# Editing a nanobody against a SpoIIAA-like protein

Target, a SpoIIAA-like protein from Kordiimonas: MAIDLTWMDDCVEVHVDGDFPNQMVAMNKAITGDPRHKKISRMLINALDADHFYADDHLVGTMAEMDVMAYDGAPRMRLAVVTDNPKMAGIVQTYAAHYESLKPGAVVSKVFDNLAEARVWLRT

Starting nanobody, numbered sequentially along its chain: QVQLQESGGGSVQAGGSLKLSCAASGRVSIGDGVGWFRQAPGQDREFVATILRRDSTFYADSVKGRFTISRDNAKNTGYLQMNSLKPEDTAVYYCAAVDLEYRGPFASFEYWGQGTQVTVSS

Structure prediction before any mutation:
């Protein structure tokens, strides 16, 4: 299943409607295949329709380290994650903490339970 | 064609040791990162360990102190040394390799092996 992406300038909006781990692989591949991906500085992950979340805290740390390794020379990122699931919110908080410890200030992230608020925040 | 191939699985008594290997071939490299995951019947796939560029390592709490991840970049091969094995370590073990072309949050392992069975009897 192809992941649902919407592109606007330096922002990509990702709609997640299945398993978090599997859909992140699909997201990675879809974004890498688009020539706009090197200019991304804003991302929204709409996880309101996601139906399964699992990530070990140490796996989340691995993801953060991989992202730091890949972001060398890239613009700072604003990341909004929209979810009403406490498990997903916890994953984002763990990820953000690991990333901050590795490269302070490189990614500014926030969790929302409302898509409209997330979109407003990404523009500021 | 298989790009990651696990080997070294088998049966062992509790307290025993096994060493798993993950040989990468073709376009796949383990140099930016290789990890191990496992899945027991009826359970979700569980993170076990990863080793990334510059030898940063991460381990699940359930295996910390008993398992050691390593790699040989010249052979393009990752390893998982499993000591003090317990019956709850019984699972199919999968290796995975990272692709760092993705530039965004939540990077994932893109390449996966087919798995090798580890069985620990009491």
């Amino acid at each position: 299943m192809a992941i649902d992406l919407t592109w606007m300038d330096d922002c990509v909006e990702v709609h997640v409607d299945g398993d978090f781990p599997n859909q992140m692989v699909a997201m990675n591949k879809a974004i890498t295949g688009d020539p706009r991906h090197k200019k991304i500085s804003r991302m929204l992950i709409n996880a309101l329709d996601a139906d399964h979340f699992y990530a070990d805290d140490h796996l989340v740390g691995t993801m953060a380290e991989m992202d730091v390794m890949a972001y060398d020379g890239a613009p700072r990122m604003r990341l909004a994650v929209v979810t009403d699931n406490p498990k997903m919110a916890g994953i984002v908080q763990t990820y953000a903490a690991h990333y901050e410890s590795l490269k302070p200030g490189a990614v500014v992230s926030k969790v929302f339970d409302n898509l409209a608020e997330a979109r407003v925040w990404l523009r500021t | 064609q298989v790009q990651l191939q696990e080997s070294g699985g088998g049966s062992v008594q509790a307290g025993g040791s096994l060493k798993l290997s993950c040989a990468a071939s073709g376009r796949v490299s383990i140099g930016d990162g290789v990890g191990w995951f496992r899945q027991a019947p009826g359970q979700d796939r569980e993170f076990v360990a990863t080793i990334l560029r510059r030898d940063s390592t991460f381990y699940a709490d359930s295996v910390k102190g008993r398992f050691t991840i390593s790699r040989d970049n010249a052979k393009n091969t990752g390893y998982l040394q499993m000591n003090s094995l317990k019956p709850e370590d019984t699972a199919v073990y999968y290796c995975a390799a990272v692709d760092l072309e993705y530039r965004g949050p939540f990077a994932s392992f893109e390449y996966w092996g087919q798995g090798t069975q580890v069985t620990v009897s009491s």

All structures and outcomes here are computational predictions, presumably reasonable guesses but not measured results.

## Step 1: Lysine in place of Leu52

This CDR2 edit ranks far worse than the starting design, which remains the running best. Leu52 rests against the target's Thr62, Glu65, Met66 and Met69, whereas the lysine variant cannot be placed reliably. Burying a charge beside two methionines probably costs more than the nearby glutamate repays.

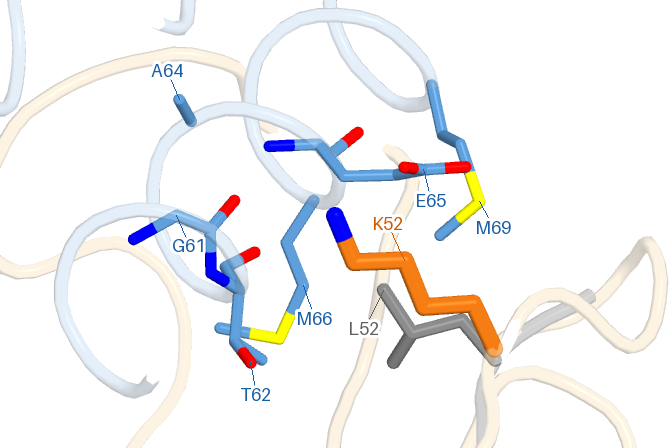
Lysine (orange) in place of Leu52 (gray), overlaid on the earlier pose, with target Thr62, Glu65, Met66 and Met69 (blue). Each close-up shows one of several predicted models, with close polar atoms joined by dashes; the description keeps to bonds found in a majority of the models.

## Step 2: Glycine in place of Pro105

With glycine here in CDR3, the design is predicted to bind worse, and the edit is dropped. Proline touches the target's Met43, Leu79 and Tyr95; glycine trades these contacts for a backbone hydrogen bond to target Tyr71. Neighbouring binder residues also lose contacts, suggesting that the ring both fills space and steadies the loop.

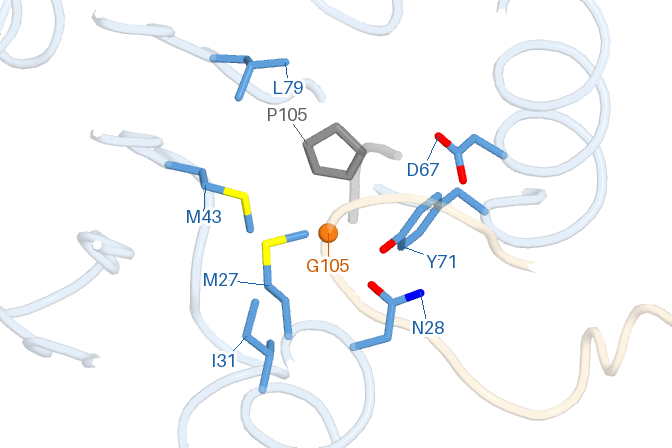
Glycine in place of Pro105, with target Met43, Tyr71 and Leu79.

## Step 3: Threonine in place of Ser56, asparagine in place of Gly104, isoleucine in place of Phe109

Together these edits rank far worse and are discarded. Ser56 hydrogen-bonds to target Glu65, Gly104 grazes target Asp67 and Tyr71, and Phe109 lies against target Thr62 and Met66. The variant has no dependable pose, and no single edit can be blamed.

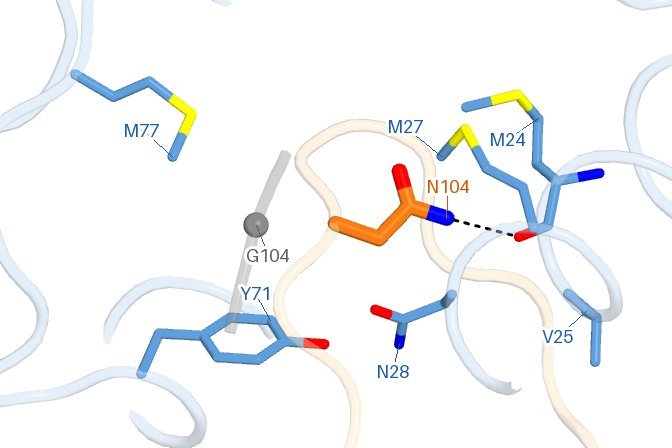
Asparagine in place of Gly104, with target Met27, Asn28 and Tyr71.

## Step 4: Tryptophan in place of Arg53, phenylalanine in place of Tyr102, aspartate in place of Glu110

The combination is predicted to be damaging, so the running best stands. Tryptophan keeps arginine's contact with target Met69, but phenylalanine loses tyrosine's packing against target Met27, Asn28 and Ile31. Aspartate gives up target Lys29, perhaps because it is shorter than glutamate.

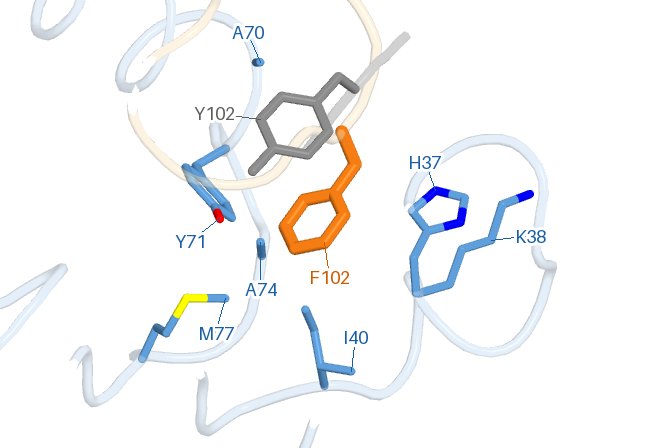
Phenylalanine in place of Tyr102, the old binder overlaid on the new pose, with target His37, Ala70 and Tyr71.

## Step 5: Phenylalanine in place of Ser108

With this CDR3 edit the design ranks better and becomes the running best. Serine touches target Val25 and bonds through its backbone to target Asn28. Phenylalanine instead reaches the target's Pro21, Tyr54 and Leu59, plausibly covering a hydrophobic patch that serine is too small to fill.

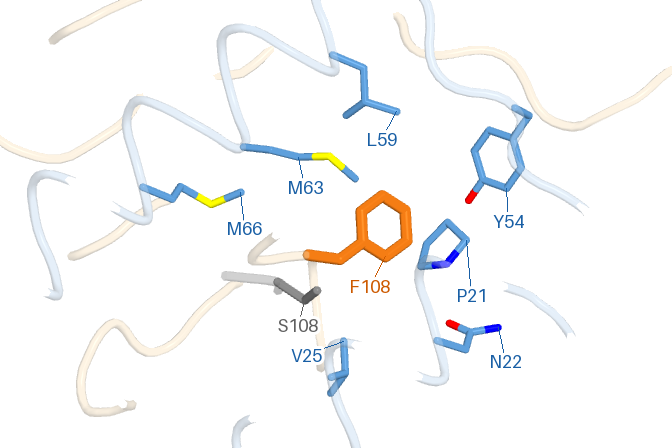
Phenylalanine in place of Ser108, with target Pro21, Tyr54 and Leu59.

## Step 6: Arginine in place of Phe58

The variant with arginine at this CDR2 position is predicted to bind far better and is carried forward. Where phenylalanine merely leans on target Glu65, arginine forms a salt bridge with it and lies along target His58, Gly61 and Thr62. The binder's Thr50 also gains a hydrogen bond to that threonine. A long side chain with a positive tip appears to supply both packing and charge pairing.

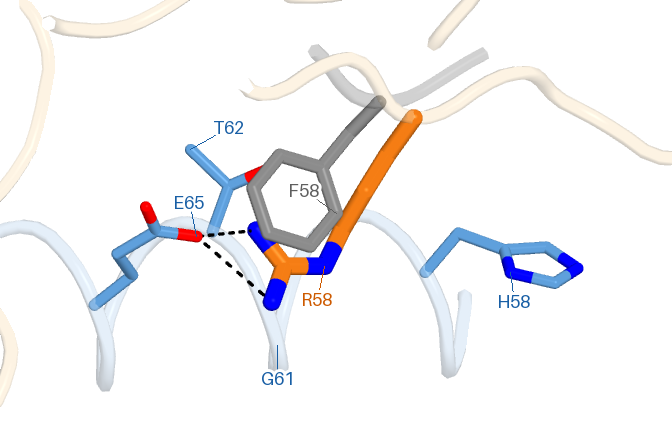
Arginine in place of Phe58, with target His58, Gly61, Thr62 and Glu65.

## Step 7: Tyrosine in place of Pro105

The larger ring is predicted to be tolerated, ranking about the same, and is not adopted. Tyrosine keeps proline's contacts with target Asn28, Met43 and Leu79 and adds target Met77, Tyr99 and Val107. Given the glycine result, some packing here seems useful, but more brings no evident benefit.

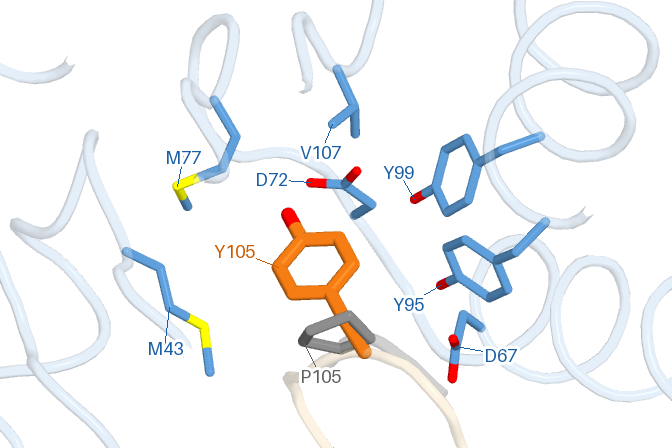
Tyrosine in place of Pro105, with target Met43, Met77, Tyr99 and Val107.

## Step 8: Tryptophan in place of Phe106

This CDR3 edit ranks worse, so phenylalanine stays. Phe106 sits among the target's Phe20, Ile45, Val81 and Tyr95. Tryptophan exchanges target Ile45 and Val81 for Met63 and Val92 and loses a backbone hydrogen bond to target Tyr95. Its bulk may fit this hydrophobic pocket less well.

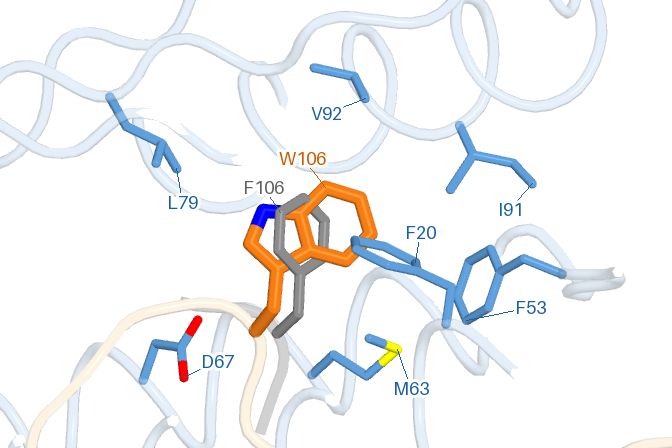
Tryptophan in place of Phe106, with target Phe20, Met63 and Val92.

## Step 9: Lysine in place of Glu101

Reversing this CDR3 charge leaves the ranking essentially unchanged, and the running best stands. Both side chains only brush target Thr32, which probably explains the indifference.

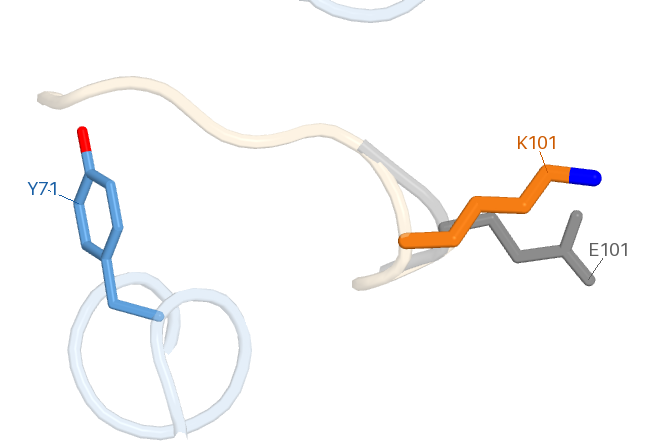
Lysine in place of Glu101, with target Tyr71.

## Step 10: Lysine in place of Arg54

This CDR2 edit is predicted to be neutral and is not kept. It preserves the positive charge, and neither residue makes lasting contact with the target.

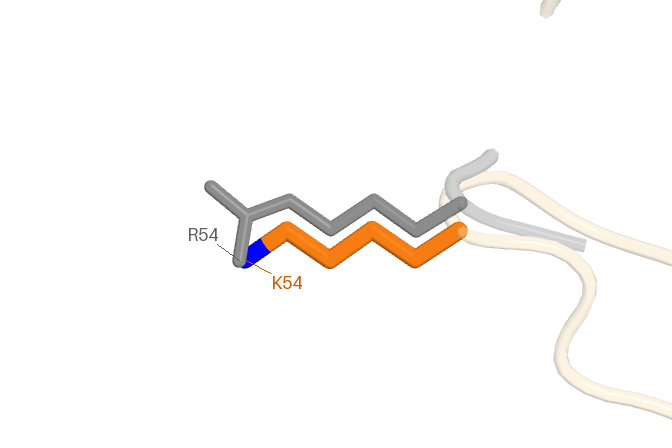
Lysine in place of Arg54, with no target residue near enough to draw.

## Step 11: Valine in place of Thr50, glutamine in place of Tyr102, tyrosine in place of Phe106

The variant is predicted to bind worse and is set aside. Valine still touches target Thr62 but cannot make threonine's hydrogen bond. Tyr102 spans the target's Val25, Asn28, Lys29 and Thr32, of which glutamine retains only Asn28. The binder's Tyr106 brings a hydroxyl into the hydrophobic pocket. Any of these could contribute.

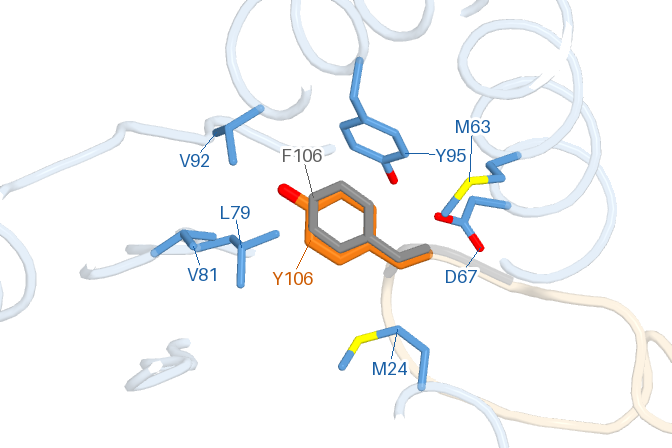
Tyrosine in place of Phe106, with target Met24, Met63, Leu79 and Val81.

## Step 12: Leucine in place of Glu110

Leucine at this CDR3 position ranks far worse and is rejected. Glutamate's salt bridge with target Lys29 gives way to a contact with target Asn28. The pose shifts, and the binder's Thr50 and Ser56 lose their hydrogen bonds to the target, suggesting that the charge pair helps orient the whole nanobody.

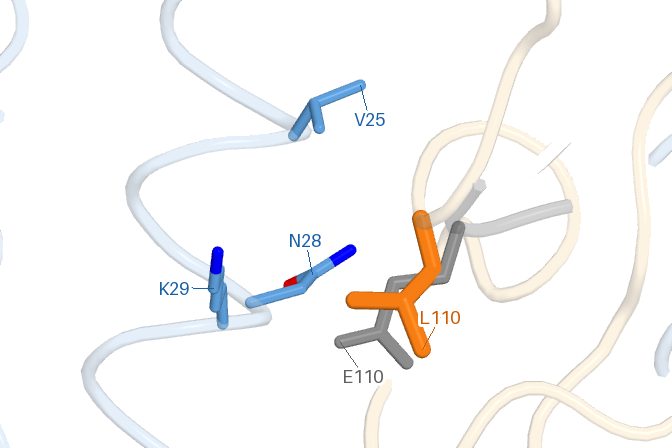
Leucine in place of Glu110, the old binder overlaid on the new pose, with target Val25, Asn28 and Lys29.

## Step 13: Tyrosine in place of Phe108

The added hydroxyl is predicted to be tolerated without gain, so phenylalanine remains. Tyrosine loses target Tyr54 but still covers target Pro21 and Leu59, which apparently suffices.

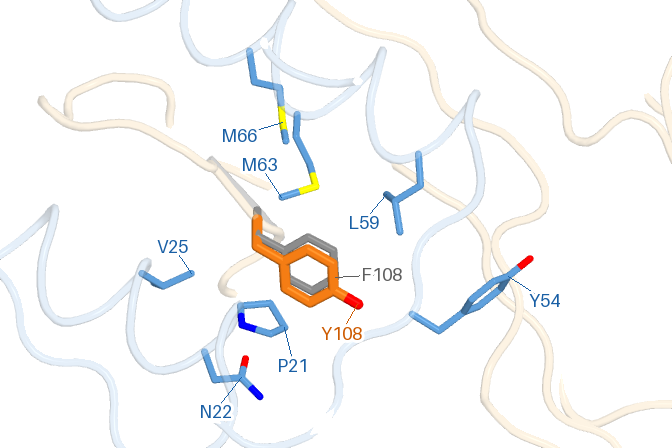
Tyrosine in place of Phe108, with target Pro21, Tyr54 and Leu59.

## Step 14: Glutamate in place of Phe109

This CDR3 edit is predicted to be severely damaging and is dropped. Phe109 rests on target Met66, while the variant finds no trustworthy pose. Replacing a nonpolar contact with a buried charge is a likely cause.

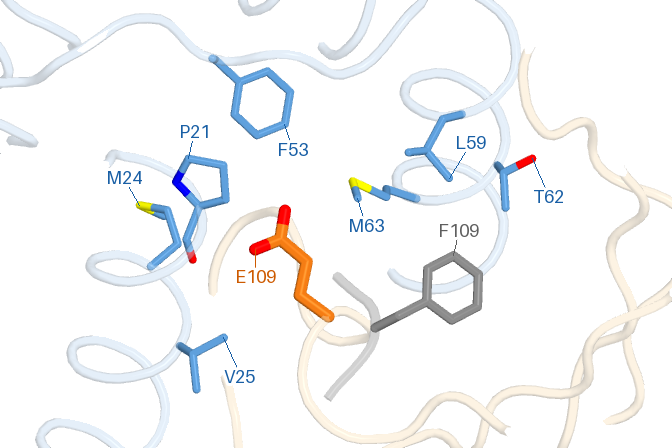
Glutamate in place of Phe109, with target Leu59, Thr62 and Met63.

## Step 15: Valine in place of Thr50, asparagine in place of Leu52, asparagine in place of Arg103

These edits rank far worse, and none is kept. In the running best, Thr50 hydrogen-bonds to target Thr62, Leu52 covers target Met66 and Met69, and Arg103 meets target Thr32 and Tyr71. The variant's placement is too uncertain to read. Losing leucine echoes step 1, although its share cannot be isolated here.

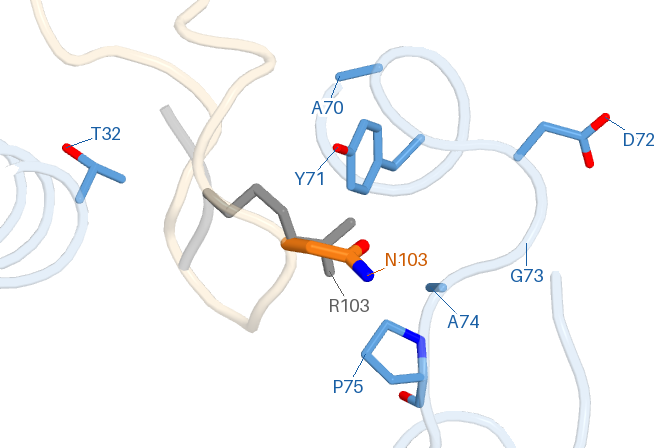
Asparagine in place of Arg103, with target Thr32 and Tyr71.

## Step 16: Leucine in place of Tyr59, lysine in place of Glu101, leucine in place of Ala107

The set is predicted to be advantageous, and all three edits join the running best. Before and after, binder positions 59 and 101 hardly reach the target. Leu107 keeps alanine's contact with target Met66 and backbone bond to target Asp67, while adding packing against target Asn28 and Asp67. That fuller fit may explain the gain, but Leu107 is never tested alone.

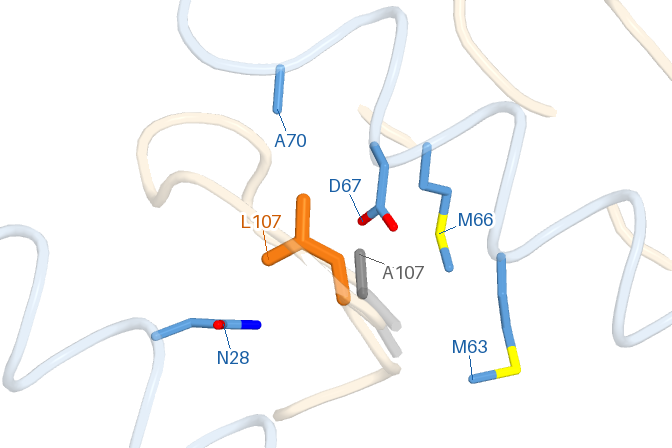
Leucine in place of Ala107, with target Asn28, Met66 and Asp67.

## The resulting design

The overall best carries Arg58, Leu59, Lys101, Leu107 and Phe108. It ranks far better than the start, and its interface is predicted with confidence.

Final sequence: QVQLQESGGGSVQAGGSLKLSCAASGRVSIGDGVGWFRQAPGQDREFVATILRRDSTRLADSVKGRFTISRDNAKNTGYLQMNSLKPEDTAVYYCAAVDLKYRGPFLFFEYWGQGTQVTVSS

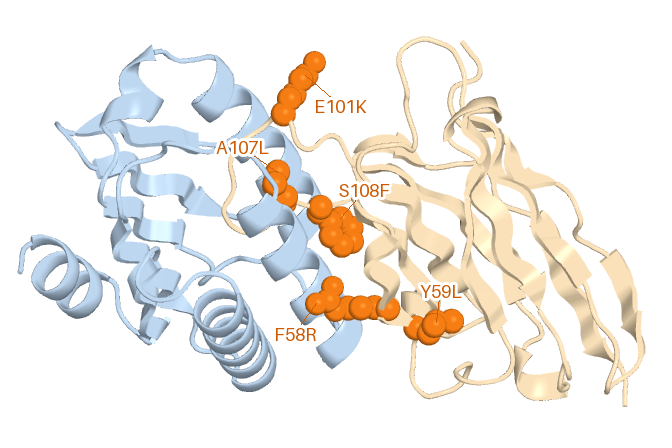
The final complex, with the target pale blue, the binder pale orange and the changed side chains as orange spheres.

## What this target wants from a binder

The predictions favor a hydrophobic core built mainly from CDR3. On the binder, that means phenylalanine at 106 for the pocket, proline or tyrosine at 105, an aromatic ring at 108 and possibly leucine at 107, with Leu52 and Phe109 covering target Met66.

Around that core they favor matched polar partners: Arg58 with target Glu65, Glu110 with target Lys29, and perhaps Thr50 with target Thr62. The binder's Tyr102 also seems worth keeping, though it changes only alongside other edits. Binder positions 54 and 101 accept lysine with little predicted effect.

The predictions disfavor charges in place of Leu52 or Phe109, glycine at 105, a bulkier ring at 106, and loss of the salt bridge at 110.